Student: The target is a cupin domain-containing protein from Pseudomonadota, with this sequence: MTGPKIYRWSELPREDVRPGVSRTAFRGENSVMVMNWLEPGMEKRPHSHPFEQLAYILSGRVRFEIGDEVVEVGAGEVLRIPPDVVHCGEAMGDEVAVNLDVFAPPRADYLHLTRYQDEDFG

The starting binder is a nanobody, numbered sequentially along its chain: QVQLQESGGGLVQAGGSLRLSCVASGRTLEDDSLVWFRQAPGKERKFVAAIREDDTLYAESVKGRFTISRDNAKNTVHLQMNSLKPEDTAVYYCHSYDIYTGTNYWGKGTQVTVSS

In silico complex, binder last:
Amino acid sequence: MTGPKIYRWSELPREDVRPGVSRTAFRGENSVMVMNWLEPGMEKRPHSHPFEQLAYILSGRVRFEIGDEVVEVGAGEVLRIPPDVVHCGEAMGDEVAVNLDVFAPPRADYLHLTRYQDEDFG
Amino acid sequence: QVQLQESGGGLVQAGGSLRLSCVASGRTLEDDSLVWFRQAPGKERKFVAAIREDDTLYAESVKGRFTISRDNAKNTVHLQMNSLKPEDTAVYYCHSYDIYTGTNYWGKGTQVTVSS
């Protein structure tokens, strides 16, 4: 029996979502992690969903509009976006921001990005 | 105007089955993420099952008993509920998510009551 399989974010299948935004995902049985690359000048898209979102900034800075609040979040910082609250993120400055989102339960609209894991789940 | 309409709820004895349907008008569901939620009185809304294309997800409490499916020709999503238990009693809501615009659509719900 071999040890646990290790994945590298940089090697995972990545999709372009909209101008200046690309992402990949990694699923567990009851959660999914989504890594987003946010380029300066990216297209902003306010949205909401009935799932809480935990956002961690790995590098760069992101301006979040969350309901009526505006916050700027940098590397090493986290925040919780409640379910059903309209929110929008935008990379600040002149470097790509890297933002990790965690959802539990997983969202079906990300599962196509995690098919490389299908053998791990049977 | 986009509308989602649930149907198929009702009263059923424990161990029985129900099939819920949610039909959409005003938009095509084919590319959406489709979700069933349920909410018991005085409780928070809970995830039940989801489908996008052929990928499905189930809450642990319904796995093996409930099956989500869709019929694109009828613009409809279904929830087949087997081996029903009293704890499945709730209002069941259909939710559709437009993955391109981020828009949420909700039905008005259908009551499911499971008697012991």

Tutor: All the structures and binding outcomes here are computational estimates, and none has been measured.

Student: How does R52->K, in the binder's CDR2, affect the favourability of binding?

Tutor: It is predicted to be essentially unaffected. Binder R52 rests against target A108 and D109 and hydrogen bonds to H112. Lysine keeps the positive charge and the packing but loses that bond, while binder V35 picks up contact with target F51. The bond to H112 seems dispensable. The starting design remains the reference, meaning the best so far.

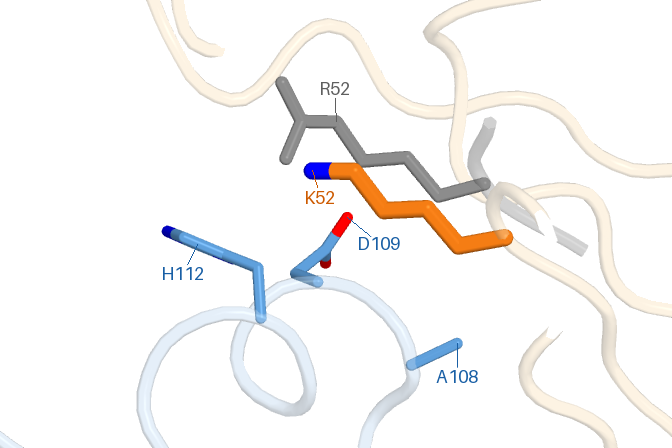
R52->K beside target A108, D109 and H112, with the old side chain gray, the new one orange and target residues blue. Dashes in these pictures mark polar contacts in a single prediction; the text goes by what most predictions agree on, which may be fewer bonds.

Student: Is binding diminished by T56->G, also in CDR2?

Tutor: Yes, predicted binding is greatly diminished. Binder T56 only grazes target L111, yet with glycine there is no reliable model of the complex. So marginal a contact does not explain the loss. Glycine may loosen the backbone that positions its neighbours, binder D55 and L57. The edit is dropped.

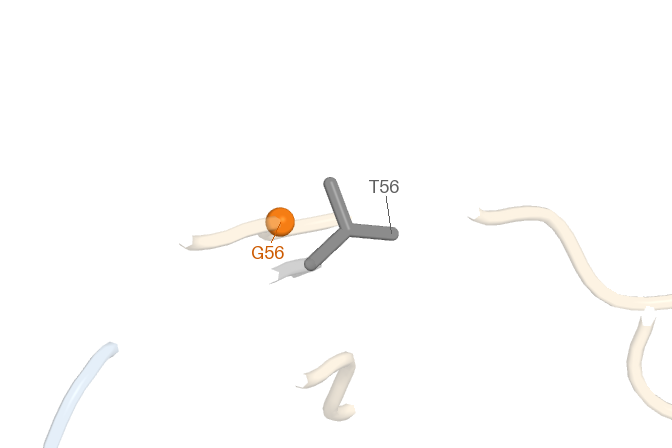
T56->G, with no target residue near enough to be drawn.

Student: After L57->Y, does the binder attach better than the reference?

Tutor: No, it is expected to attach far less well. Binder L57, in CDR2, nestles against target P106, R107, A108 and L111, where a loop runs into a helix. With tyrosine, the binder cannot be placed with confidence. The long, rigid ring is probably too large for that spot, and leucine stays.

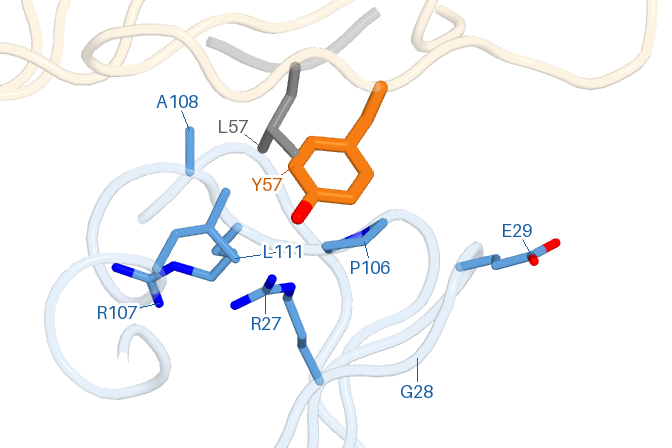
L57->Y with target R27, G28, E29, P106, R107, A108 and L111.

Student: What does Y97->E, in CDR3, do to the favourability of binding?

Tutor: It goes down in the prediction. Binder Y97 lies lightly against target H47, S48, H49, R107 and D109, and the glutamate version has no dependable bound arrangement. Replacing a broad ring with a negative charge near target D109 could be costly, even with R107 nearby. The reference is unchanged.

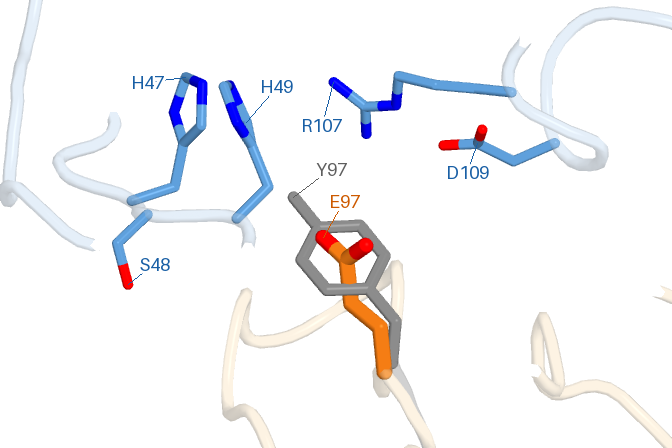
Y97->E with target H47, S48, H49, R107 and D109.

Student: Is binding diminished in the Y100->K design?

Tutor: No, it is computed to be about the same. This CDR3 residue hydrogen bonds to target R45 through its own backbone, which lysine does equally well, so the side chain appears to matter little. Binder I99 also comes against target D109, but with no overall gain the edit is not kept.

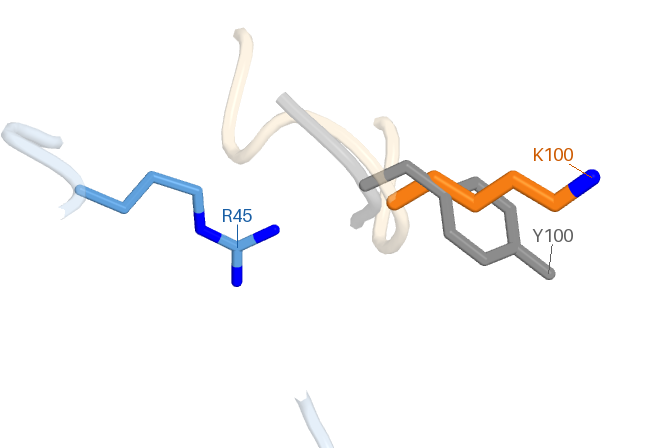
Y100->K beside target R45.

Student: Does the binder attach better after S33->N, in CDR1?

Tutor: Yes, it is predicted to attach better. Serine and asparagine both sit against target D109, but asparagine reaches farther and offers an amide that suits an acidic neighbour. Binder Y97 now settles on target H49 and binder I99 on D109, while binder R52 loses its bond to target H112. The gain may come from a closer seating of CDR3. This design becomes the reference.

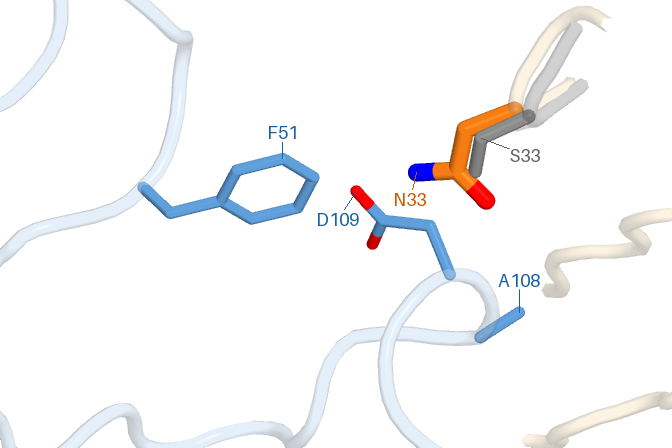
S33->N with target F51, A108 and D109.

Student: With N33 in place, how does L57->F affect the favourability of binding?

Tutor: The computed favourability falls sharply. Leucine's fit against target P106, R107, A108 and L111 gives way to an uncertain complex. Phenylalanine lacks tyrosine's hydroxyl and fares poorly too, which points to the bulk of the ring as the problem. The edit is discarded.

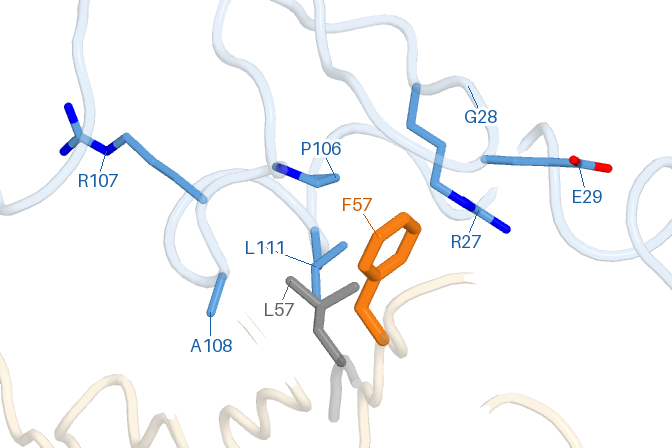
L57->F with target R27, G28, E29, P106, R107, A108 and L111.

Student: Is binding diminished by D55->Y, in CDR2?

Tutor: Yes, the prediction is much weaker binding. Binder D55 touches target L111 and forms a salt bridge with R115 on the helix. Tyrosine lies against both and hydrogen bonds to target D118, but cannot pair charges. Binder R52 gains bonds to target H112 and the D109 backbone, while binder Y97 slips off target H49. The new contacts apparently cannot make up for what is lost, so aspartate stays.

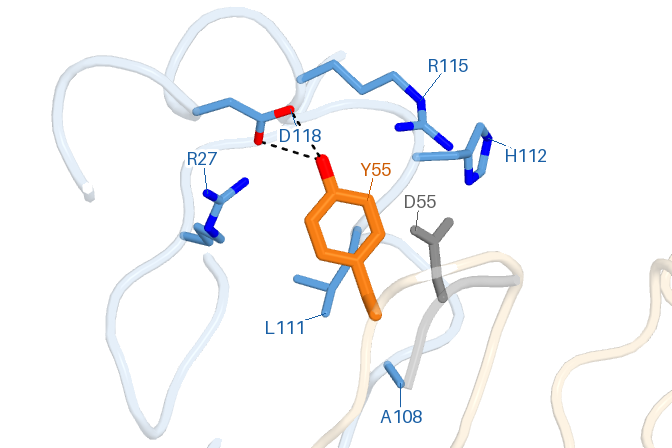
D55->Y with target R27, A108, L111, H112, R115 and D118.

Student: Does the binder attach better after L57->N?

Tutor: No, its modelled attachment is far poorer, and no trustworthy pose emerges. Asparagine is close to leucine in size, so bulk is an unlikely cause here. Its polar amide would presumably shed water without finding good partners on the greasy surface of target P106, A108 and L111. The reference keeps leucine.

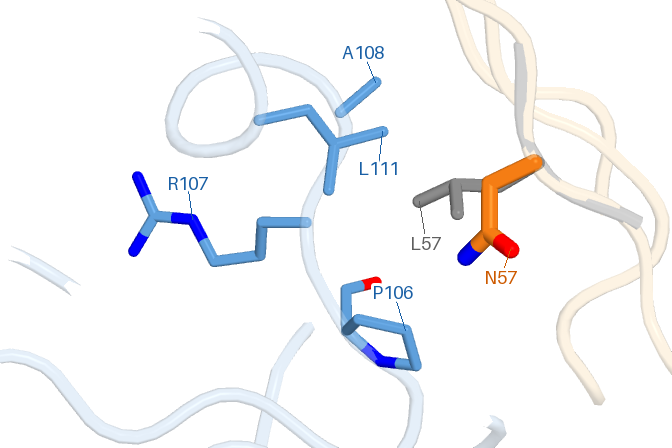
L57->N, laid onto the earlier design's pose, with target P106, R107, A108 and L111.

Student: How is the favourability of binding affected by G102->Y, in CDR3?

Tutor: It is predicted to rise a great deal. Binder G102, with no side chain, merely brushes target H47 and S48. Tyrosine spreads across target R45 and H47 and hydrogen bonds to R18 on a strand. An aromatic ring suits the flat groups of arginine and histidine, and probably fills space that glycine leaves empty. Binder N33 also bonds to the target D109 backbone, and binder V35 meets target F51. This is the new reference, carrying N33 and Y102.

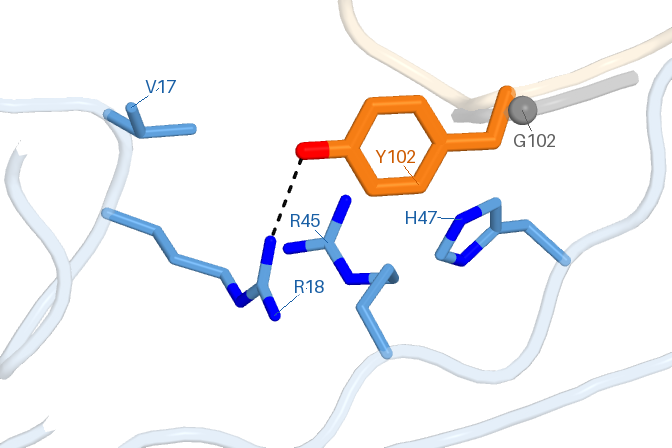
G102->Y with target V17, R18, R45 and H47.

Student: On this reference, is binding diminished by D55->Y?

Tutor: Yes, it is expected to be heavily diminished. Tyrosine contacts target L111, R115 and D118 and hydrogen bonds to the last two, but the salt bridge is gone. Binder N33, F37 and R52 gain contacts, while binder N104 loses a bond to target S48. Even a hydrogen bond to R115 seems a poor substitute for an opposite charge. The edit is set aside.

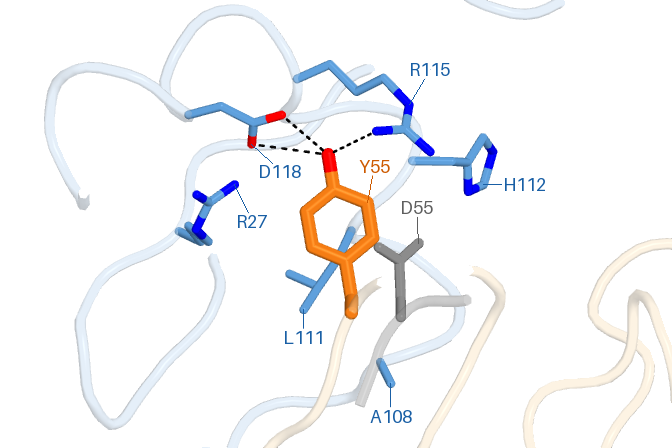
D55->Y in the Y102 background, with target R27, A108, L111, H112, R115 and D118.

Student: After L57->V, does the binder attach better?

Tutor: Yes, it attaches better in the prediction. Valine keeps contact with target P106 and A108 and gives up R107 and L111, and binder N33 loses its bond to the target D109 backbone. The contacts alone do not account for the gain. A compact, nonpolar side chain may simply fit more easily, which agrees with the results for both rings and for asparagine. V57 joins N33 and Y102 in the reference.

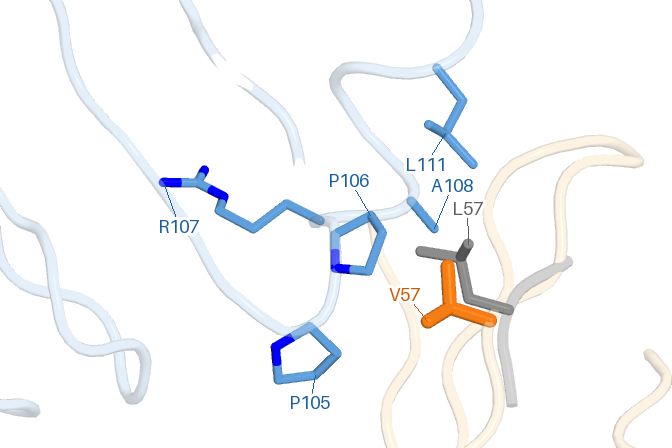
L57->V with target P105, P106, R107, A108 and L111.

Student: What happens to the favourability of binding with T101->S, in CDR3?

Tutor: The computed favourability hardly moves. Threonine and serine both just skim target R45, so the methyl group that distinguishes them seems to contribute little. The reference keeps threonine.

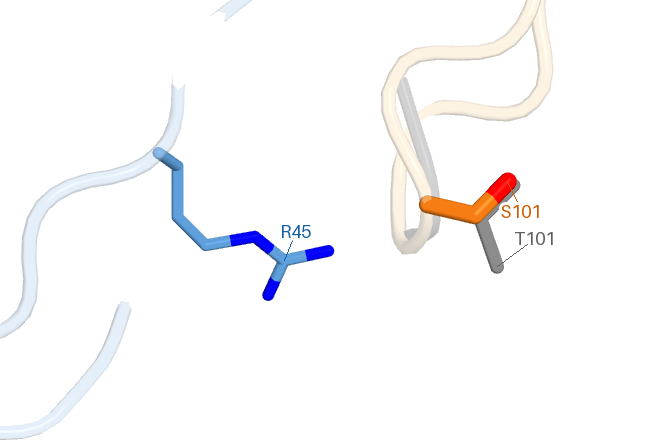
T101->S beside target R45.

Student: Is binding diminished in the N104->Y design?

Tutor: Yes, predicted binding drops steeply. Binder N104, in CDR3, hydrogen bonds to both the backbone and the side chain of target S48. With tyrosine, the binder's position becomes uncertain. A small amide can donate and accept bonds at close range, whereas a ring probably crowds this target loop. Asparagine stays.

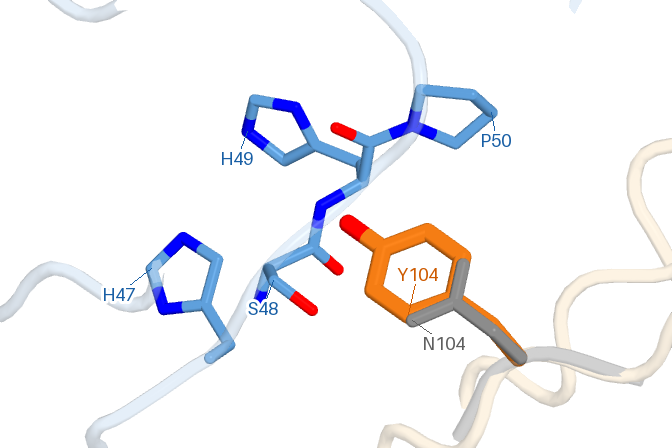
N104->Y, laid onto the earlier design's pose, with target H47, S48, H49 and P50.

Student: Does the binder attach better after D55->A?

Tutor: No, it is modelled as attaching much less well. Alanine still touches target L111 but cannot form the salt bridge to R115. Binder E53 pairs with R115 instead, and binder R52 and Y100 bond to target H112 and E15, respectively. Meanwhile, binder Y97 and N104 each lose a bond to target S48. Since small and large replacements both fare badly, the likely need is a negative charge at this particular position. D55 is retained.

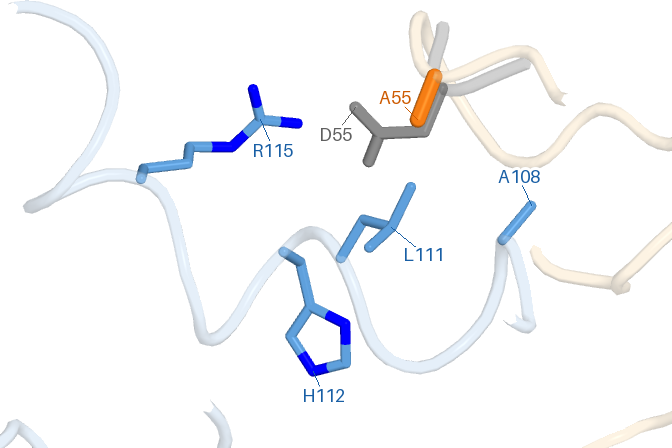
D55->A with target A108, L111, H112 and R115.

Student: How does Y102->G affect the favourability of binding, now that V57 is present?

Tutor: It is predicted to go down. Glycine gives up the bond to target R18 and the packing against R45 and H47, leaving only a faint touch on H47 and S48. Binder Y97 also loses its bond to the target S48 backbone. This reversal supports the idea that the tyrosine contributes with either leucine or valine at 57, and the reference keeps it.

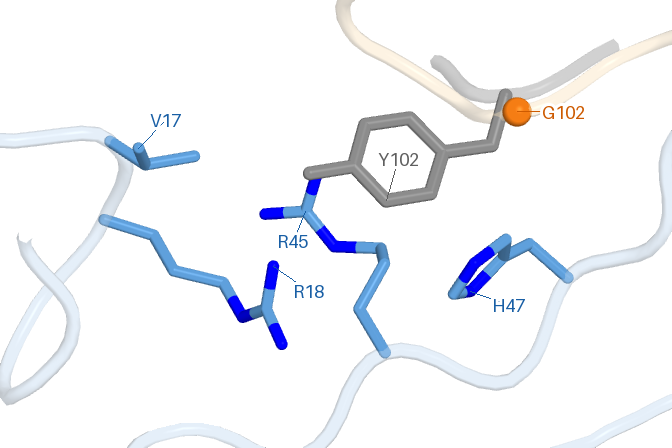
Y102->G with target V17, R18, R45 and H47.

Student: Which design is best overall?

Tutor: The one combining S33->N, G102->Y and L57->V. It is predicted to bind far better than the starting design, with a confidently modelled interface. Its sequence is: QVQLQESGGGLVQAGGSLRLSCVASGRTLEDDNLVWFRQAPGKERKFVAAIREDDTVYAESVKGRFTISRDNAKNTVHLQMNSLKPEDTAVYYCHSYDIYTYTNYWGKGTQVTVSS

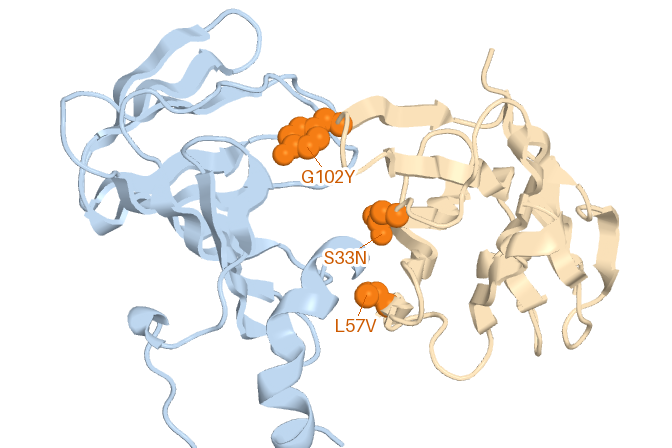
The whole final complex, with the target pale blue, the binder pale orange and the side chains that differ from the start as orange spheres.

Student: What does this target want from a binder?

Tutor: Along the target's helix and the loop before it, the predictions favor aspartate at binder 55 to pair with target R115, a compact nonpolar residue at 57 against target P106 and A108, and asparagine over serine at 33 beside target D109.

From CDR3 they favor tyrosine at 102 to cover target R45 and H47 and reach R18, asparagine at 104 to bond with target S48, and tyrosine at 97 against target H49. Binder V35, F37, F47, H95 and W106 pack around target P50, F51 and P105, and the binder's own R45 pairs with target D84, though none of these is tested by an edit.

Lysine at binder 52 or 100 and serine at 101 are tolerated without predicted benefit. The predictions argue against rings or a polar amide at 57, losing the charge at 55, glycine at 56 or 102, glutamate at 97 and tyrosine at 104. On this surface, they favor a good match of size and charge over simply making more contacts.